# Minibinder variants against the phenylalanine–tRNA ligase beta subunit

The target is the tRNA-binding domain of the phenylalanine–tRNA ligase beta subunit from Bordetella parapertussis.

Target sequence: APPFTGVVVARIVDIAPHPDADKLRVCQVDDGSGALLQIVCGAPNAAAGLTVPLARVGAELPGGMKIGVAKMRGVQSSGMLCSARELGLSQDHAGLLELPAALRPGTDIR

Starting minibinder: MLVTNGVILVDKGDKYVVRLNGKKVIIPKSGIKVKVEELSDDPNDFLYTIEFNDVPGLEEFDASEIWKIGYAIAKYTVRERRKRQ

Structure prediction before any mutation:
């Protein structure tokens, strides 16, 4: 079985500063579903145009952690953008795992 | 006390004391909101929403660590709810 479930290819469409948290940003993310998801992210490399892994609500990550809905100082995050470490692929957690731009949003990255 | 994904969570009544990756944060229960929905008799089978509204010191944790803390609180909430049934 794969070490995680519920993680798909996604693209950051828009990014803005969090209104009440200087180290956080608010991303609008295309997960291939036809609607954008709002994701709060603290990763330094988060930028519009990046192709990144998204753990959807209900995803299970290595170690058994389940992704829920979080609201961080008034801003809702409906999922989590992932680093390589969070997916169990390496120890790299300096920022989001950057995926090839040719991948289509919604593709299961297992 | 609950230990999961490297998070050590201790319930002090009006607050949680949380340790993770050599860091500590005090989380007043008044500074968060937790909603859980249990989906079956399996205690690991639940959905959750957590709000971190006013938690001084949480800014010392990265996004992955905040998710681990949130999950730990949700899991603890389910466990405590089941003890009362």
């Amino acid at each position: 079985a794969p070490p995680f479930t519920g993680v798909v290819v996604a693209r950051i469409v828009d990014i803005a500063p969090h209104p009440d948290a200087d180290k956080l940003r608010v991303c609008q993310v295309d997960d291939g579903s036809g609607a954008l998801l709002q994701i709060v992210c603290g990763a330094p490399n988060a930028a519009a145009g990046l192709t990144v892994p998204l753990a959807r609500v209900g995803a299970e990550l290595p170690g058994g952690m389940k992704i829920g809905v979080a609201k961080m100082r008034g801003v809702q995050s409906s999922g989590m953008l992932c680093s390589a470490r969070e997916l169990g692929l390496s120890q790299d957690h300096a920022g989001l795992l950057e995926l090839p731009a040719a991948l289509r949003p919604g593709t299961d990255i297992r | 006390m609950l230990v999961t994904n490297g998070v050590i969570l201790v319930d002090k009544g009006d607050k949680y004391v949380v340790r993770l990756n050599g860091k500590k944060v005090i989380i007043p229960k008044s500074g968060i909101k937790v909603k859980v929905e249990e989906l079956s008799d399996d205690p690991n089978d639940f959905l959750y929403t957590i709000e971190f509204n006013d938690v001084p010191g949480l800014e010392e944790f990265d996004a992955s660590e905040i998710w681990k803390i949130g999950y730990a609180i949700a899991k603890y909430t389910v466990r405590e709810r089941r003890k009362r049934q």

All structures and binding outcomes here are predicted, not measured.

## Variant 1: N53E

N53E is likely a wash for predicted binding. Neither asparagine nor glutamate keeps a lasting contact with the target from this binder loop, so the added charge seems to have no partner. The starting design remains the incumbent.

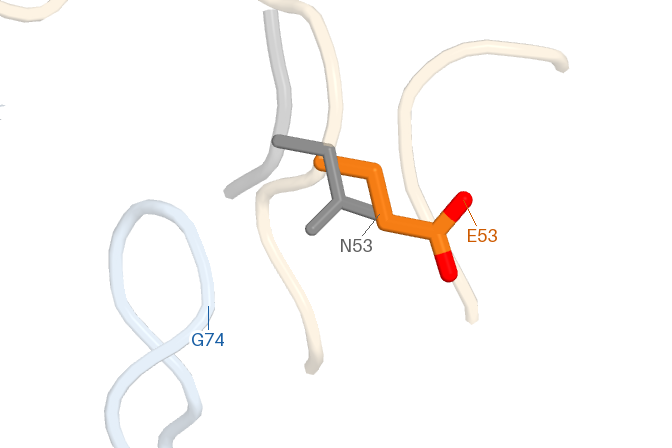
N53E near target G74, with the old side chain in gray, the new one in orange and the target in blue. The close-ups each come from a single predicted structure, whose polar contacts are dashed; the text follows the consensus of the predictions, so the two can differ.

## Variant 2: D45Y/F46D

After D45Y/F46D, the predicted affinity is lower. In the incumbent, loop residue D45 grazes target K66, and the backbone of strand residue F46 hydrogen-bonds to that lysine. The variant cannot be placed reliably on the target, so its contacts offer no explanation, and neither mutation can be singled out.

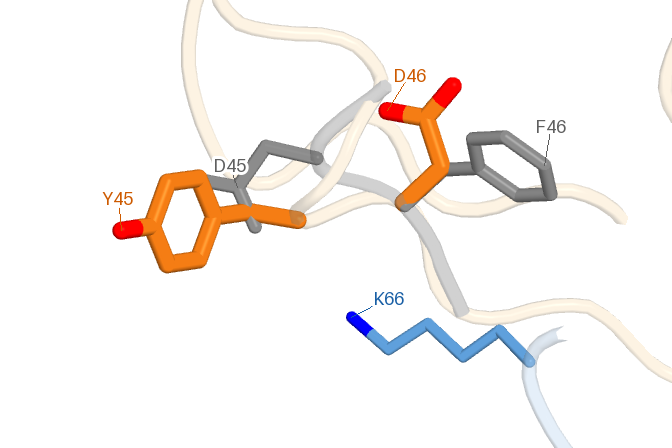
D45Y/F46D with target K66.

## Variant 3: D45W

Incorporating D45W is expected to reduce affinity. The bound arrangement is again uncertain, but this time position 45 changes alone. A small acidic side chain may suit the neighborhood of target K66 better than a bulky aromatic one.

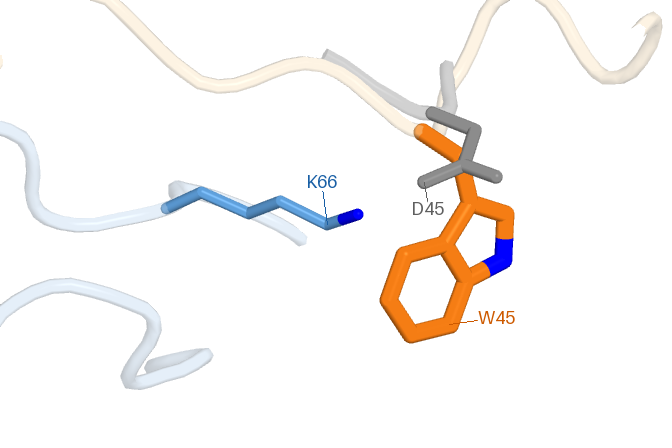
D45W with target K66.

## Variant 4: F52L/I66K

All told, the F52L/I66K variant is predicted to bind no differently. On the binder's strand, F52 makes backbone hydrogen bonds with target K71 and R73, whereas L52 only brushes K71. On its helix, I66 rests against target M72, whereas K66 finds no regular partner. The contacts do not explain why these losses are tolerated, and the incumbent stays.

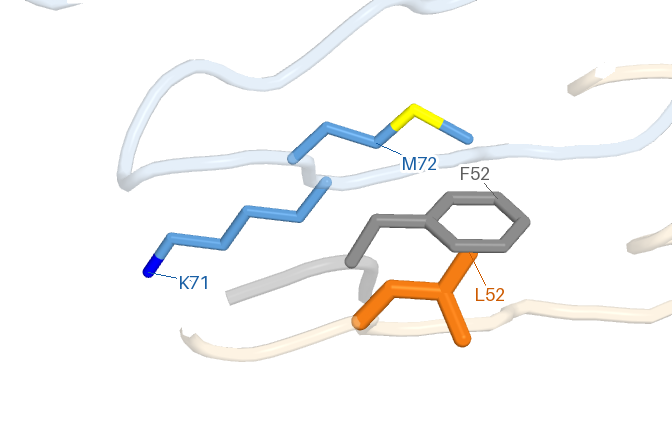
F52L with target K71 and M72.

## Variant 5: E59Q

Flagging E59Q — probably indistinguishable from the incumbent in modelled affinity. This binder loop residue only skims target K23 with or without its charge, which suggests that the pairing contributes little. E59 stays.

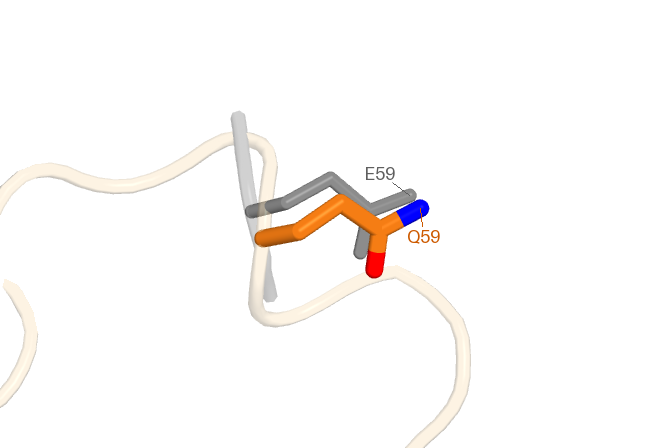
E59Q, with no target residue near enough to draw.

## Variant 6: T49F

T49F is likely an improvement in predicted binding. Position 49 lies on the binder strand that pairs with the target's backbone. Threonine touches only target V69, while phenylalanine also reaches K71, plausibly covering the valine and the lysine's hydrocarbon stem with one ring. T49F is carried forward.

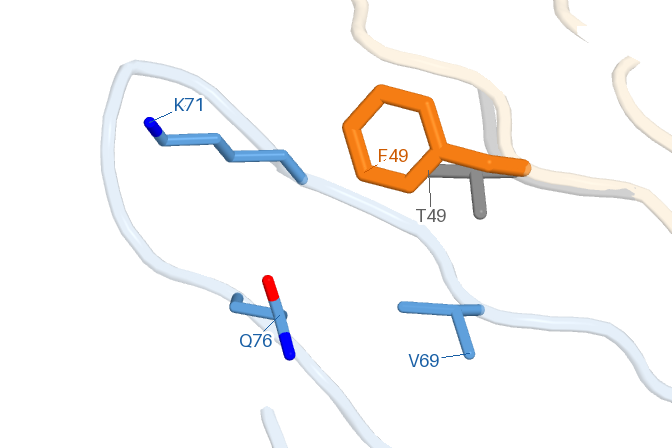
T49F with target V69, K71 and Q76.

## Variant 7: I50D

After I50D, the computed affinity is lower. This strand position keeps its backbone hydrogen bonds to target V69 and K71 but loses its packing against A70. Binder E51 gains a salt bridge to target K71, while binder F52 loses its backbone bond to target R73. A carboxylate probably fits poorly beside the alanine's methyl group, and I50 stays.

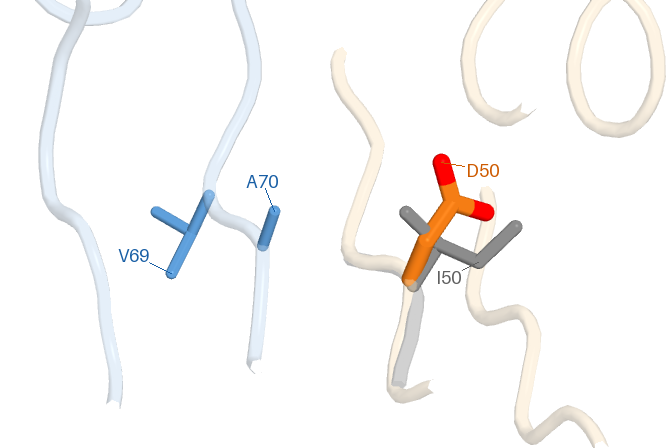
I50D with target V69 and A70.

## Variant 8: F49P/W67M

Incorporating F49P/W67M is predicted to reduce affinity. Binder P49 gives up target K71 and hardly reaches V69. On the helix, W67 spreads over target I67 through A70, M72, G79 and M80, whereas M67 meets M65, A70 and M80. Binder A63 picks up target V40 and M72.

Binder Y48 also loses its backbone pairing with target V69, which fits proline's tendency to disrupt strands. Neither mutation is tested alone, however, and the pair is dropped.

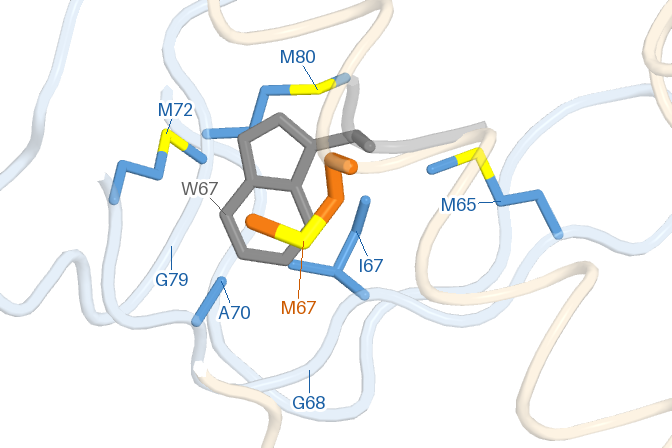
W67M with target M65, I67, G68, A70, M72, G79 and M80.

## Variant 9: K68F

All told, the K68F variant is modelled to bind more weakly. Both side chains lie against target M65 from the binder's helix, and phenylalanine removes a positive charge near target R85. That would ordinarily relieve repulsion, so the contacts leave this result unexplained.

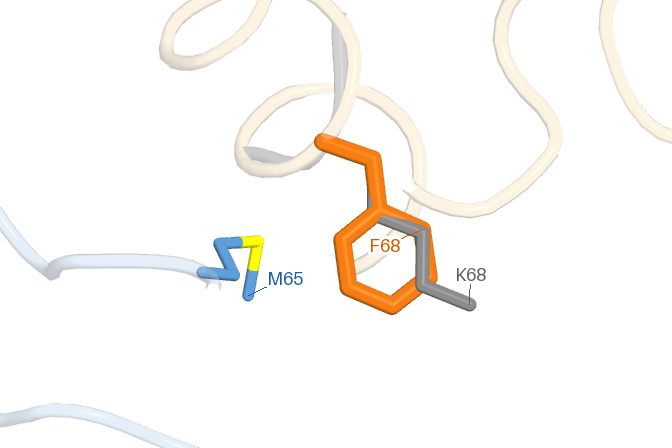
K68F with target M65.

## Variant 10: D45E/K68F

Flagging D45E/K68F — predicted to be far looser than the incumbent. Binder F68 now touches target E86 as well as M65. In the current incumbent, D45 forms a salt bridge with target K66, which E45 only grazes. The drop exceeds that of K68F alone, suggesting that the longer acid adds a cost in this background despite its matching charge. Neither mutation is kept.

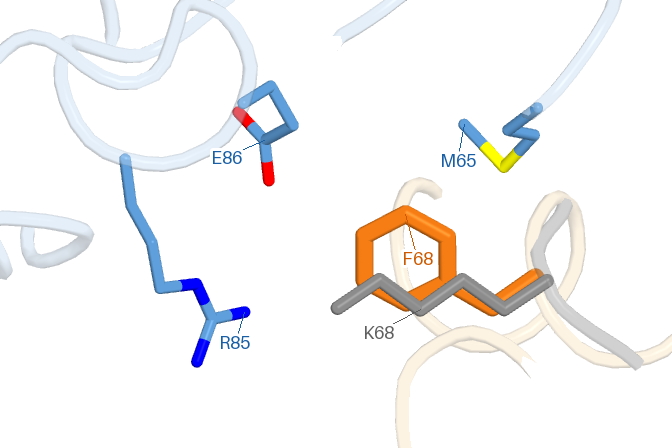
K68F with target M65, R85 and E86.

## Variant 11: N5M/W67M

N5M/W67M is likely a gain in computed affinity. In a binder loop, N5 hydrogen-bonds to the backbone of target G63, whereas M5 nestles against G63 and M65. On the helix, the broad footprint of W67 shrinks to target M72 and M80. Flexible, nonpolar methionines may suit this methionine-rich surface, but the credit cannot be divided between them. Both join T49F in the incumbent.

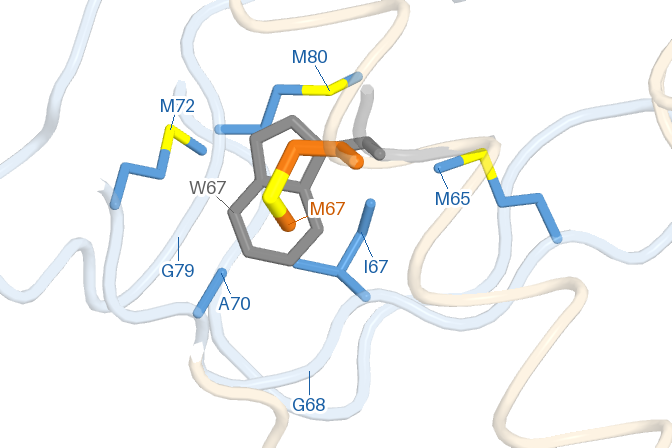
W67M with target M65, I67, G68, A70, M72, G79 and M80.

## Variant 12: E51L

After E51L, the predicted affinity is much lower. Either residue leans on target K71 from the binder's strand, but with leucine the neighboring F49 loses its contact with that lysine. Binder A63 gains one with target V40. The acid may complement the lysine's charge and help position it against the ring. E51 stays.

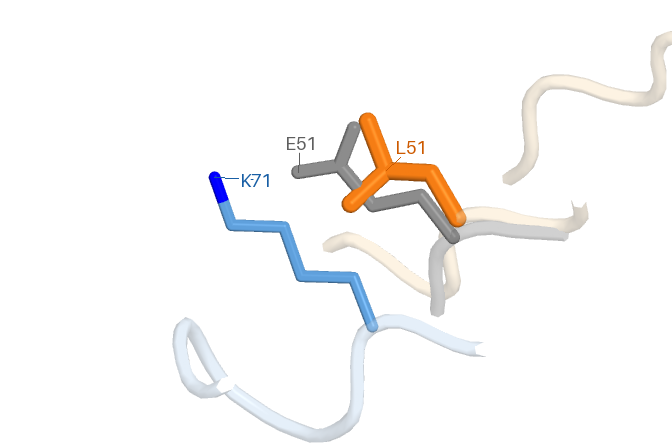
E51L with target K71.

## Variant 13: I50Q

Incorporating I50Q is expected to reduce affinity sharply. As with aspartate, the backbone bonds to target V69 and K71 survive while the A70 contact disappears. A salt bridge from binder D45 to target K66 and a contact from binder A63 to target M72 appear but do not compensate. Since glutamine is neutral, lost hydrophobic packing is a likelier shared cause than charge.

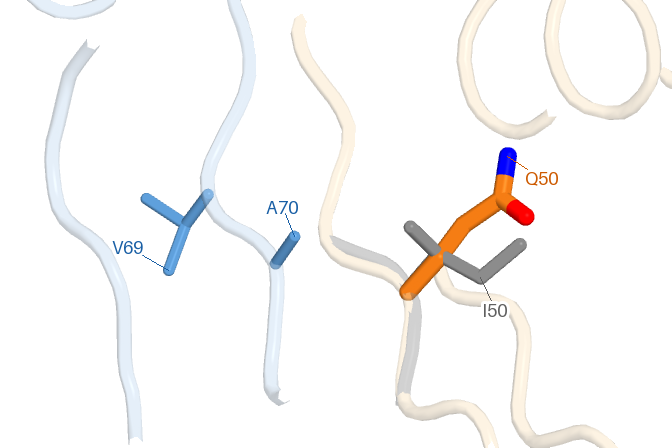
I50Q with target V69 and A70.

## Variant 14: F52W

All told, the F52W variant is predicted to bind more weakly. The backbone bonds to target K71 and R73 persist, but binder E59 loses a salt bridge to target R73, and binder I66 parts from target M72. Leucine is tolerated here alongside I66K, so the trouble may be the larger ring displacing its neighbors. F52 stays.

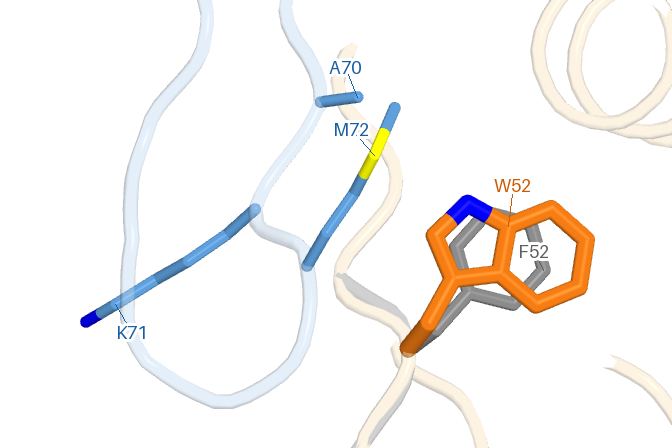
F52W with target A70, K71 and M72.

## Variant 15: N44V

Flagging N44V — probably level with the incumbent in predicted affinity. Both residues make only glancing contact with target K66 from this binder loop, so side-chain polarity seems to matter little here. N44 stays.

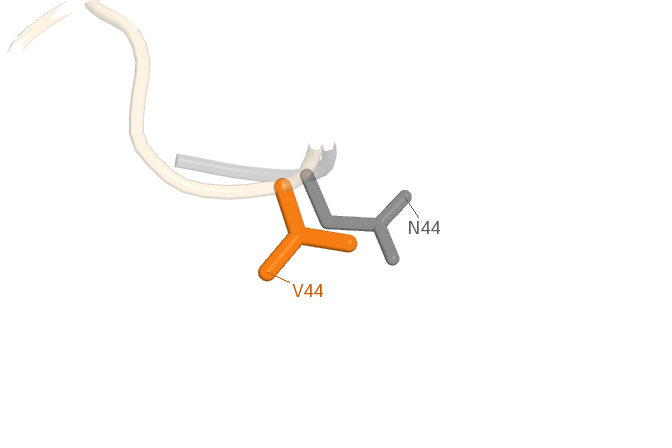
N44V, with no target residue near enough to draw.

## Variant 16: M5Q

M5Q is likely a wash for modelled binding. Glutamine keeps the contact with target M65 and trades packing against G63 for a hydrogen bond to its backbone. A long, flexible side chain seems to serve in this loop whether polar or not. The incumbent keeps M5.

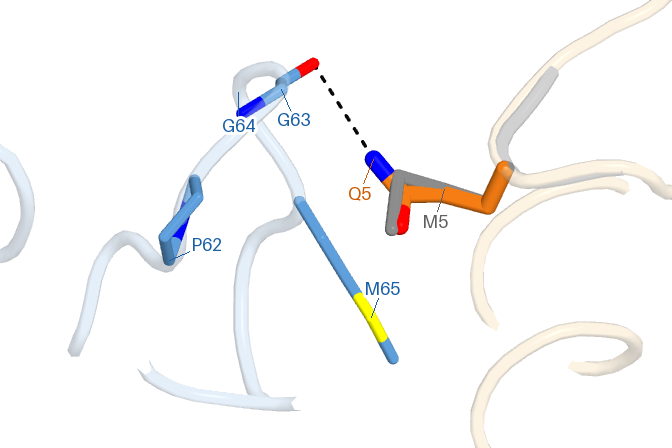
M5Q with target P62, G63, G64 and M65.

## Variant 17: Y48W

After Y48W, the predicted affinity is higher. On the binder's strand, tryptophan retains the hydrogen bond to the backbone of target K66, the packing against I67 and G68, and the backbone pairing with V69. It gives up tyrosine's hydrogen bond to target G68 and its packing against K66.

On the helix, A63 gains target V40 and M72, while M67 shifts from target M72 to M65. The benefit may therefore come from how strand and helix settle together around the larger ring. Y48W is carried forward.

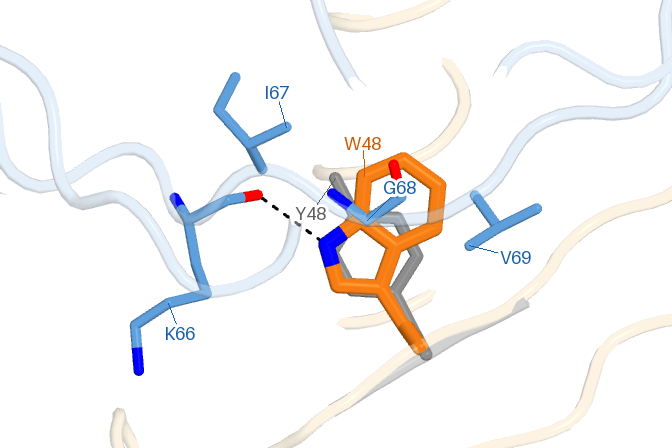
Y48W with target K66, I67, G68 and V69.

## Final design: N5M/Y48W/T49F/W67M

The best design overall carries N5M/Y48W/T49F/W67M. It is predicted to bind far better than the start, and its interface is modelled with confidence.

Final sequence: MLVTMGVILVDKGDKYVVRLNGKKVIIPKSGIKVKVEELSDDPNDFLWFIEFNDVPGLEEFDASEIMKIGYAIAKYTVRERRKRQ

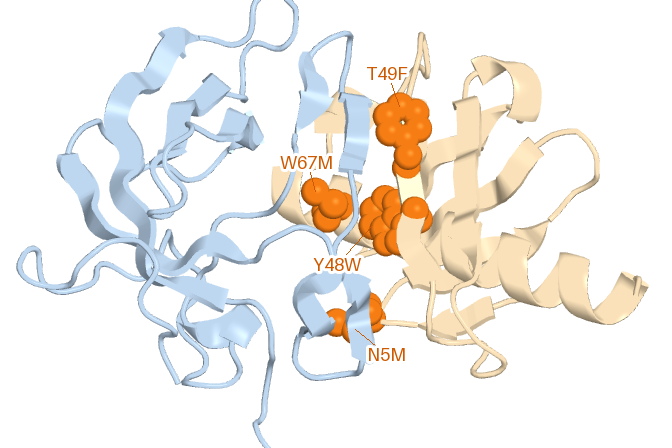
The final complex, with the target in pale blue, the binder in pale orange and the side chains that differ from the start as orange spheres.

## What this target wants from a binder

The predictions favor a binder strand, residues 48 to 52, that pairs with the backbone of target V69 and K71. Along it they prefer tryptophan at 48, an aromatic ring at 49 over target V69 and K71, hydrophobic isoleucine at 50 against target A70, and glutamate at 51 beside target K71. Phenylalanine suffices at 52.

The binder's helix covers the target's methionines M65, M72 and M80 with A63, I66, M67, K68 and Y71, while its S64 hydrogen-bonds to target E86. Methionines at binder positions 5 and 67 are favored as a pair, and glutamine does about as well at 5. Binder D45 and K68 are best left in place, whereas loop positions 44, 53 and 59 tolerate the mutations tried.

The predictions argue against polar residues at binder position 50, leucine at 51, tryptophan at 52, phenylalanine at 68 and larger side chains at 45. Proline at 49 and aspartate at 46 are also suspect, although each appears only alongside another mutation.